Mutational analysis of a minibinder against a bacterial four-helix bundle protein

The target was a bacterial four-helix bundle protein.

Target sequence: MGEINRDIYERCVRFSEVAVAVLRKLKPDYIDRVLIVQLVRSATSVGANMMEASESVSKRDFVNRLSIALKEAKESRYWIKLLAVTHSEVESLLVESDEIVKILATIKRRYLLATQV

Starting binder sequence: MSVEERIEEVVDDVVEQVGHNKELIVEIIELLKNASKDPEEAKKDLEKAEDKFPKAVADGLREIFEILAAA

Predicted complex (target, then binder):
Amino acid sequence: MGEINRDIYERCVRFSEVAVAVLRKLKPDYIDRVLIVQLVRSATSVGANMMEASESVSKRDFVNRLSIALKEAKESRYWIKLLAVTHSEVESLLVESDEIVKILATIKRRYLLATQV
Amino acid sequence: MSVEERIEEVVDDVVEQVGHNKELIVEIIELLKNASKDPEEAKKDLEKAEDKFPKAVADGLREIFEILAAA
Repeated sequence: MGEINRDIYERCVRFSEVAVAVLRKLKPDYIDRVLIVQLVRSATSVGANMMEASESVSKRDFVNRLSIALKEAKESRYWIKLLAVTHSEVESLLVESDEIVKILATIKRRYLLATQV
Repeated sequence: MSVEERIEEVVDDVVEQVGHNKELIVEIIELLKNASKDPEEAKKDLEKAEDKFPKAVADGLREIFEILAAA
């Protein structure tokens, strides 16, 4: 828990912030509105759960928060991918969501392997 | 209020009623994409799938498709 790179917590919070900022600038059609509602929920959940994980009081609490953040990052990546079809403005957000998924998955795997021992 | 604004209002209400149900949201997105191309076919697709949705959601989707078909 205390040996996780602080950069990932801040990066996830920034991902949430950038997602909201980019989405506010779009001019969406009614289909995009469905995607945007879902993405706002999932992207803000990434930052919120990683912020909670950074202050977790137990290994169990940390794993719970990390697992939620990872699930929400994967969901965000999916919604961003759909939105990117018609909105090139979100391409950098798509790239960042994929990086966050990879990093959080690696942290989770490392943690689970360590606790088996 | 424009036709587009009415559609957006109904979409927002539908999404609020479905919430976090990802499987239903994906189905709704697909139905809306189909309706943008062929509203009459989308109405038929909705009739076949109505059991998957809460009644209020199905009613909202039907309203959207009727508006699209009339435009």

All structures and outcomes were computed, with effects judged at the predicted interface rather than measured.

1. The mutation K22P replaced a lysine at the start of binder helix 2 that rested against target W79. The modelled interface was essentially unchanged in quality, and the starting design remained the running best. Proline kept the contact with the tryptophan, and binder H20 gained a hydrogen bond to target E75, without evident benefit.

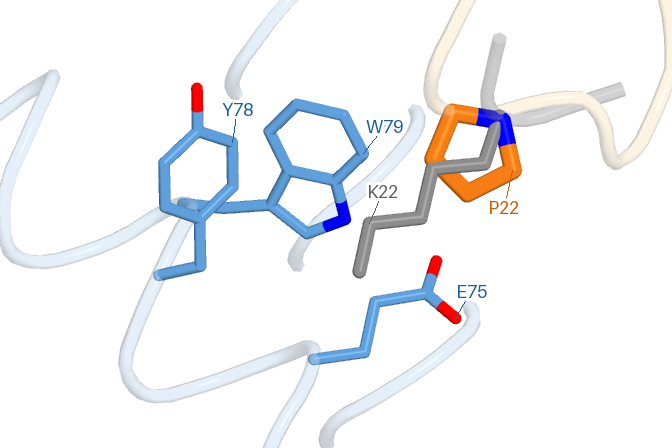
K22P beside target E75, Y78 and W79, with the old side chain in gray, the new one in orange and target residues in blue. In every panel, a dashed line is a polar contact in that particular model; the description keeps to bonds found in a majority of the models.

2. This trial combined V15E in helix 1, I25T and V26A in helix 2, and L68Y in helix 4. V15 had contacted target V34 and V37, I25 target V34, Q38 and W79, and V26 target W79, while L68 grazed target Y30. The variant severely underperformed in silico and was discarded. It could not be placed reliably on the target, plausibly because charged, polar and smaller side chains together eroded a hydrophobic face.

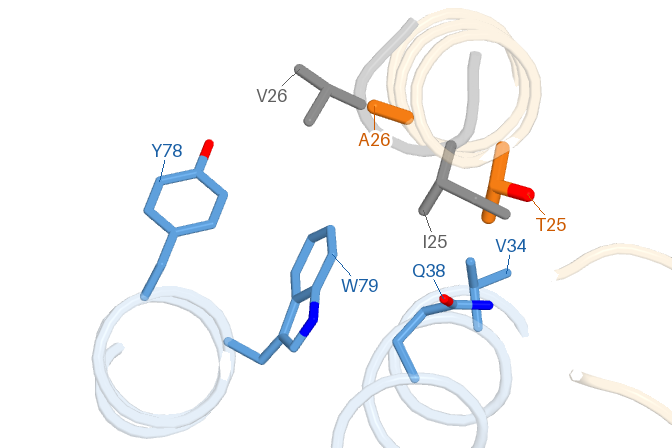
I25T and V26A with target V34, Q38, Y78 and W79.

3. I7L, E8Q and V15M altered helix 1 residues that touched target Y30, R33 and the V34/V37 pair, respectively, while I29V shortened a helix 2 residue lying against target V34 and L35. The predicted effect was positive, and the variant became the running best. Most of these contacts persisted, although M15 no longer reached target V37 and binder I25 left target V34. Around target Y30, binder Q8 added packing, S36 a hydrogen bond, and E4 a hydrogen bond to the backbone. Fuller engagement of this tyrosine may explain the gain, but no single mutation could be credited.

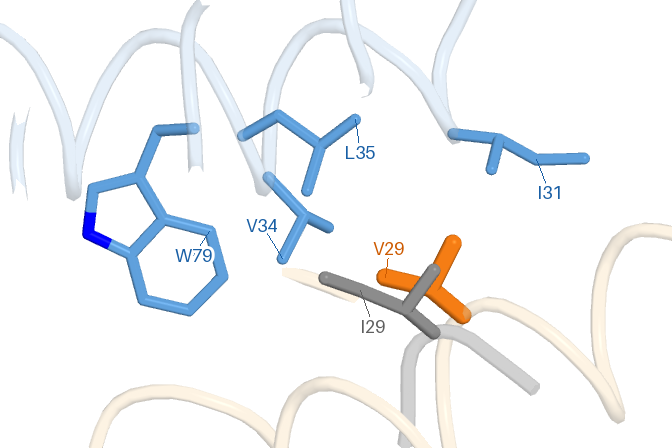
I29V with target I31, V34, L35 and W79.

4. G19R replaced a glycine, in the loop between binder helices 1 and 2, that only brushed target Q38. The variant was predicted to bind far worse and was rejected. No dependable complex emerged. Arginine may have disturbed the loop or been repelled by target R41, which had bonded to this glycine's backbone in the starting design.

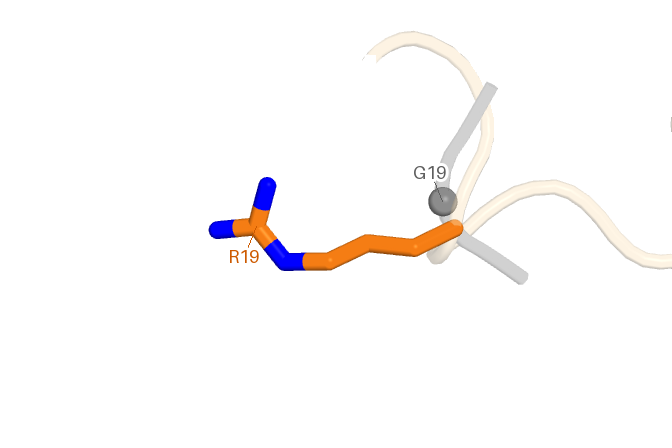
G19R, with no target residue near enough to be drawn.

5. E4Y and L7F changed helix 1 residues that engaged target Y30. They came with K22F and I25L in helix 2, where the lysine touched target E75 and W79 and the isoleucine target Q38 and W79. The modelled interface deteriorated sharply, and the set was dropped. The binder's position became uncertain, perhaps because the added aromatic rings crowded both ends of the site.

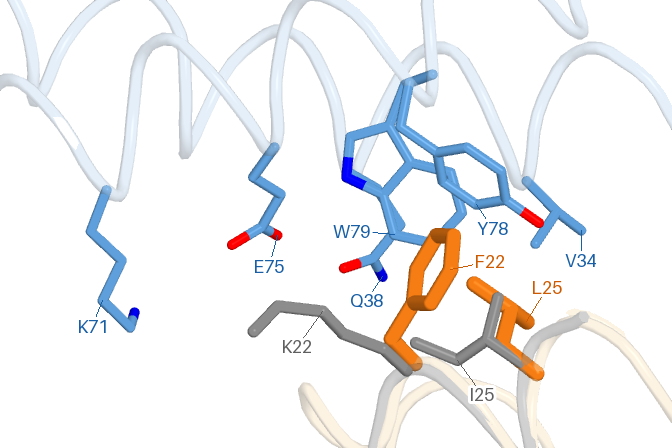
K22F and I25L with target residues including Q38, E75 and W79.

6. K22P was tried again, now replacing a lysine that contacted both E75 and W79 of the target. It outperformed the running best in silico and was carried forward. Proline touched only target W79, binder H20 gained a hydrogen bond to target E75, and binder E4 lost its bond to target Y30. Proline often suits the first turn of a helix and may have steadied the adjacent loop. However, the same H20 bond had formed in trial 1, so the benefit apparently depended on the surrounding sequence.

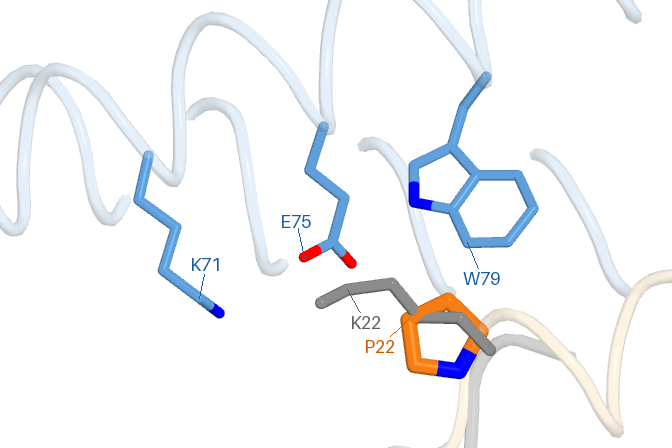
K22P with target K71, E75 and W79.

7. P22L exchanged that proline, seated against target W79, for leucine. The predicted effect was negative, so proline stayed. Leucine reached both E75 and W79 of the target, and binder E4 regained its bond to target Y30. These added contacts did not explain the decline, which may instead have reflected the loss of proline's rigidity.

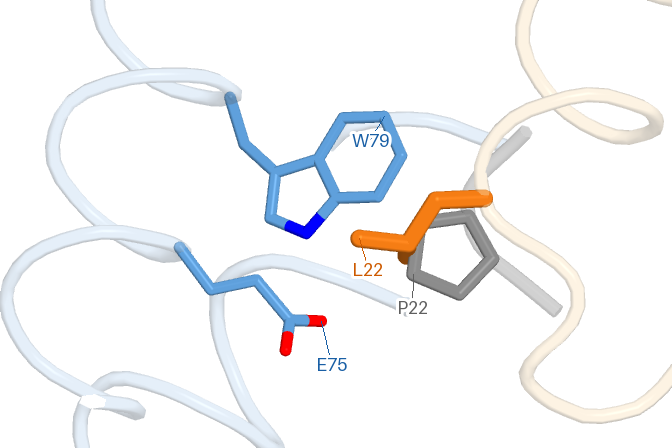
P22L with target E75 and W79.

8. V11T introduced a hydroxyl at a helix 1 position that lay against target Y30. The modelled interface improved, giving a new running best. Threonine preserved the contact, while binder E4 settled against the same tyrosine and recovered the hydrogen bond to its backbone. Threonine has nearly the shape of valine, and its polarity may have suited this partly polar neighbourhood without adding bulk.

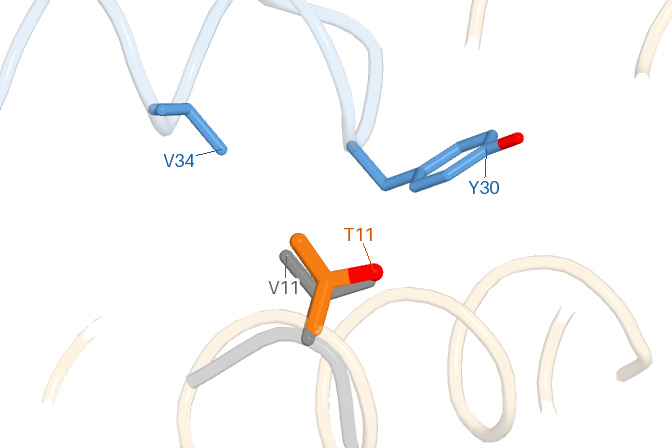
V11T with target Y30 and V34.

9. D51G removed a helix 3 side chain that had no consistent contact with the target. The predicted effect was neutral, and the mutation was not kept. Glycine made no lasting contact either, as expected outside the binding face.

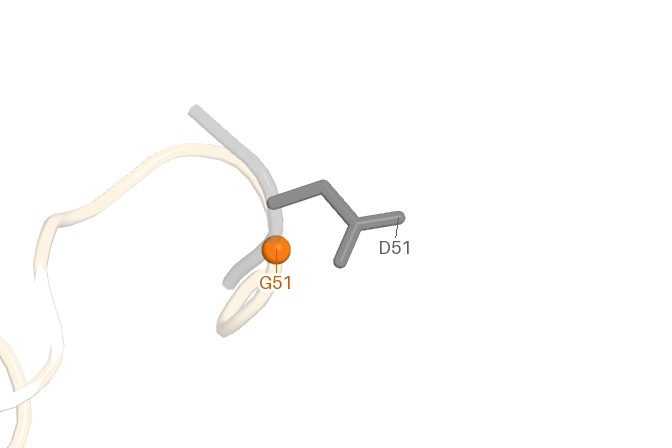
D51G, with no target residue within drawing range.

10. L7A and D12E in helix 1 accompanied P22M and L32I in helix 2. L7 had touched target Y30, P22 target W79, and L32 target Y30 and I31, while D12 formed a salt bridge with target R33. Predicted binding was much worse, and the running best stood. A7 and I32 retained their partners, M22 spread across target E75, Y78 and W79, and binder K33 paired with target D32. However, E12 lost the salt bridge, and binder H20 and S36 lost their hydrogen bonds to target E75 and Y30. These polar losses probably outweighed the new contacts.

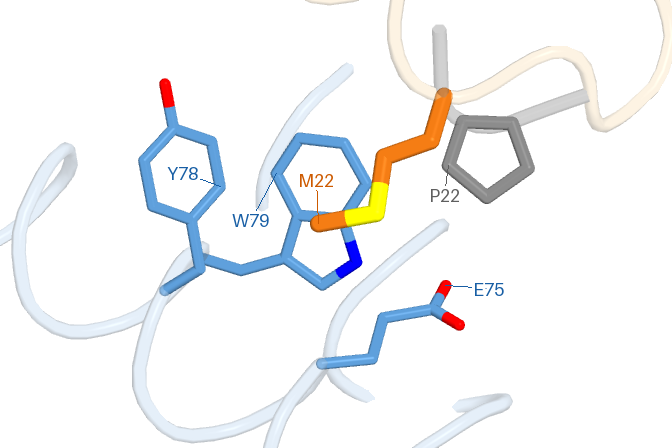
P22M with target E75, Y78 and W79.

11. T11I put a larger, nonpolar side chain in place of the helix 1 threonine beside target Y30. It underperformed in silico by a wide margin and was rejected. Isoleucine still touched the tyrosine, but binder E4 lost its hold there, and binder D12 lost its salt bridge to target R33, which instead bonded to binder Q8. Since threonine had also surpassed valine, the position appeared to favor a compact, polar residue, with extra bulk perhaps displacing its neighbours.

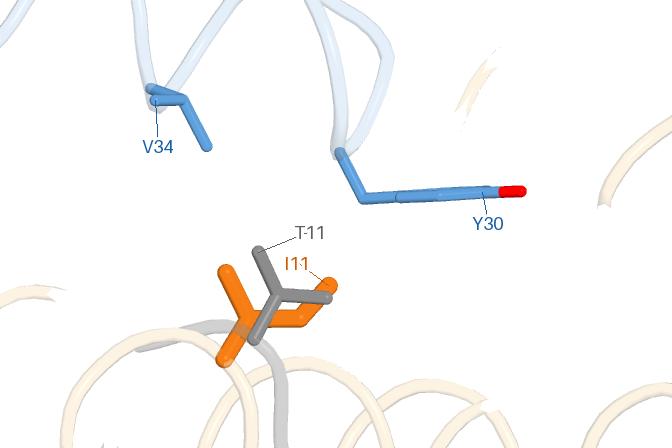
T11I with target Y30 and V34.

12. G19E placed an acid at the binder's loop glycine, which by then had no persistent target contact. The variant was predicted to bind about equally well, and glycine was retained. Glutamate likewise found no stable partner. Its tolerance suggested that the arginine result owed more to charge or length than to the loss of glycine, although the two were tested in different backgrounds.

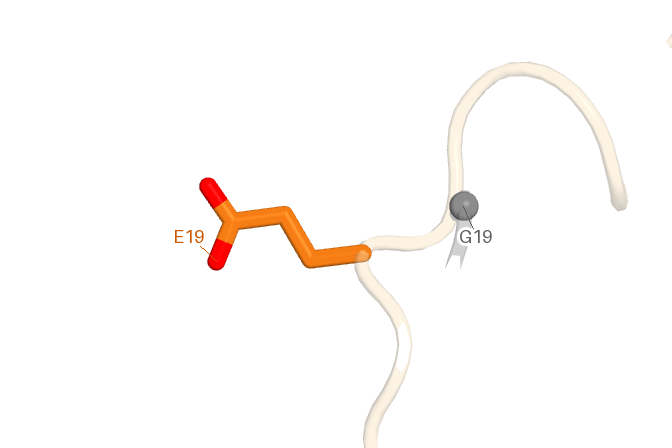
G19E, with no target residue close enough to appear.

13. This trial joined L7M and M15F in helix 1 with K33E in helix 2 and I64E in helix 4. The first three positions had contacted target Y30, V34 and I31, respectively, and I64 lay at the fringe of target Y30. The predicted effect was strongly negative, and none was adopted. With no reliable binding arrangement to inspect, crowding at target V34 and a charge disrupting the binder's own packing remained only possible explanations.

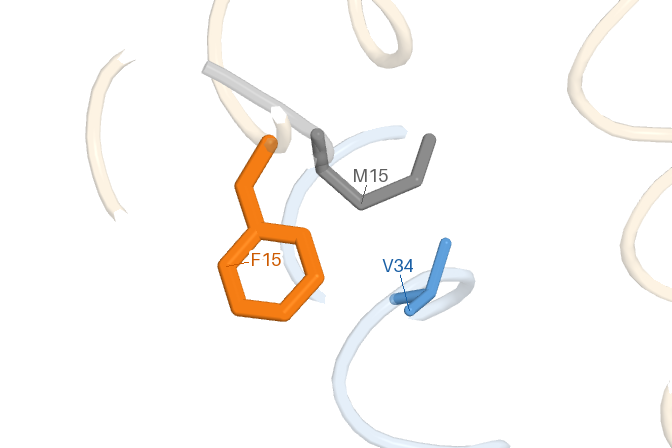
M15F with target V34.

14. D12E in helix 1 was combined with V29R, L31D and S36D in helix 2. D12 had paired with target R33, V29 had lain against target V34 and L35, and S36 had bonded to target Y30, whereas L31 had no regular target partner. The modelled interface deteriorated, and the variant was set aside. The binder sat differently: E12 met target V34 and Q38, R29 touched target I31 and formed salt bridges with target D29 and D32, and neither new aspartate held a contact. Arginine may have favored this shift by trading a hydrophobic patch for acidic partners.

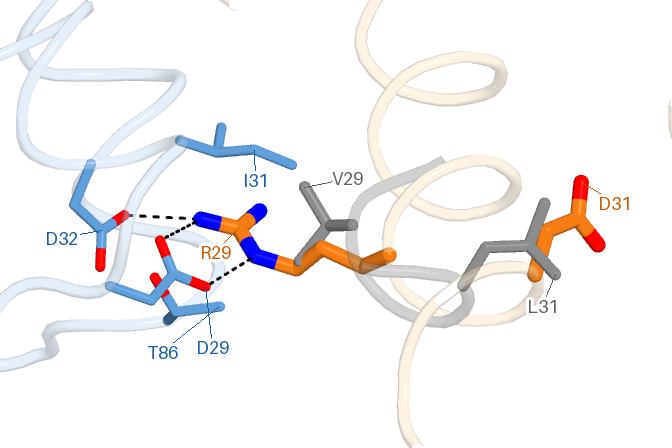
V29R and L31D with target D29, I31, D32 and T86.

15. T11S and K33E changed residues touching target Y30 and I31, respectively, while I64R and L68Y replaced helix 4 residues that skimmed target Y30. The variant was predicted to bind far worse and was not retained. The complex was too uncertain to assign contacts. Every set that altered binder I64 or L68 had fared similarly, possibly because they supported the fold, but neither was changed alone.

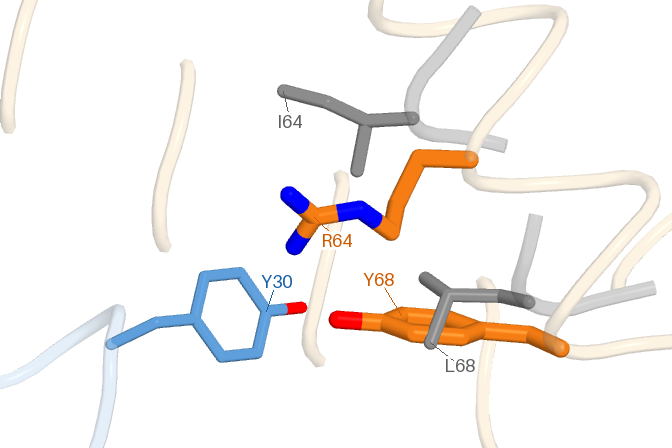
I64R and L68Y with target Y30.

16. A42G removed a methyl group from a helix 3 residue without sustained target contact. In silico, the variant performed much like the running best, which was kept. Glycine also stayed clear of the interface, which probably explained the lack of effect.

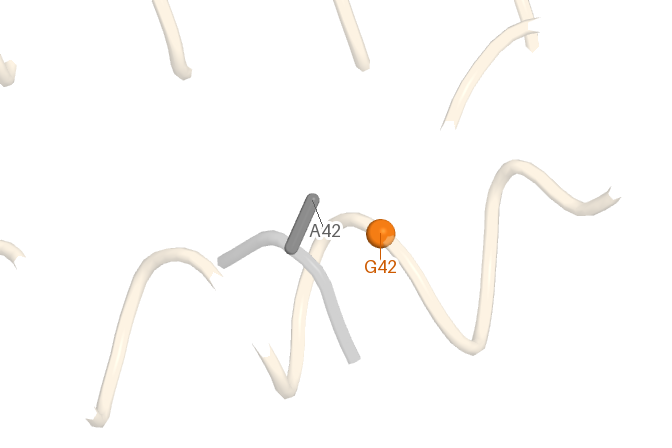
A42G, with no target residue near enough to be shown.

The best design overall came from trial 8 and carried I7L, E8Q, V11T, V15M, K22P and I29V. Its interface was modelled with confidence, and it was predicted to bind far better than the starting design.

Final binder sequence: MSVEERLQEVTDDVMEQVGHNPELIVEIVELLKNASKDPEEAKKDLEKAEDKFPKAVADGLREIFEILAAA

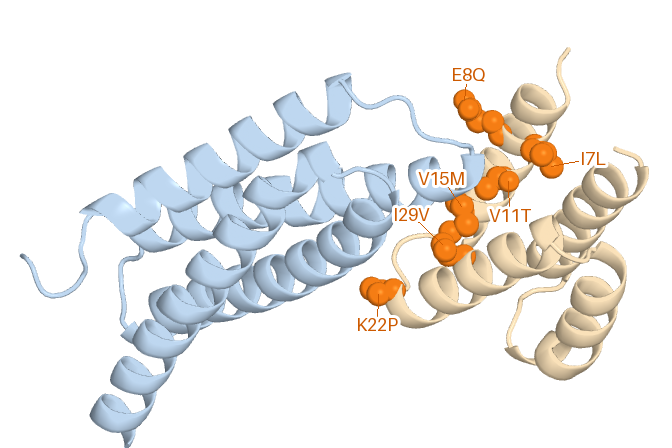
The final complex, with the target in pale blue, the binder in pale orange and side chains that differ from the start as orange spheres.

Taken together, the predictions favored a binder that surrounded target Y30, with aliphatic L7 and L32, a compact polar T11, and hydrogen bonds from E4 and S36. Beside this cluster, binder Q8 and the short acid D12 engaged target R33. Nonpolar M15 and V29 of the binder covered the patch formed by target V34 and L35, while binder L32 and K33 met target I31. At the other end, binder P22, I25 and V26 offered modestly sized nonpolar side chains to target W79, and binder H20 hydrogen-bonded to target R41 and E75. Only T11 and P22 were shown to help as single mutations, and proline's advantage depended on its background.

The predictions disfavored isoleucine at binder position 11, arginine at 19 and leucine at 22. Less certainly, because the mutations came in groups, they argued against adding aromatic bulk or placing charges at the binder's hydrophobic positions. New contacts alone did not ensure a better modelled interface, particularly when established salt bridges and hydrogen bonds were lost in exchange.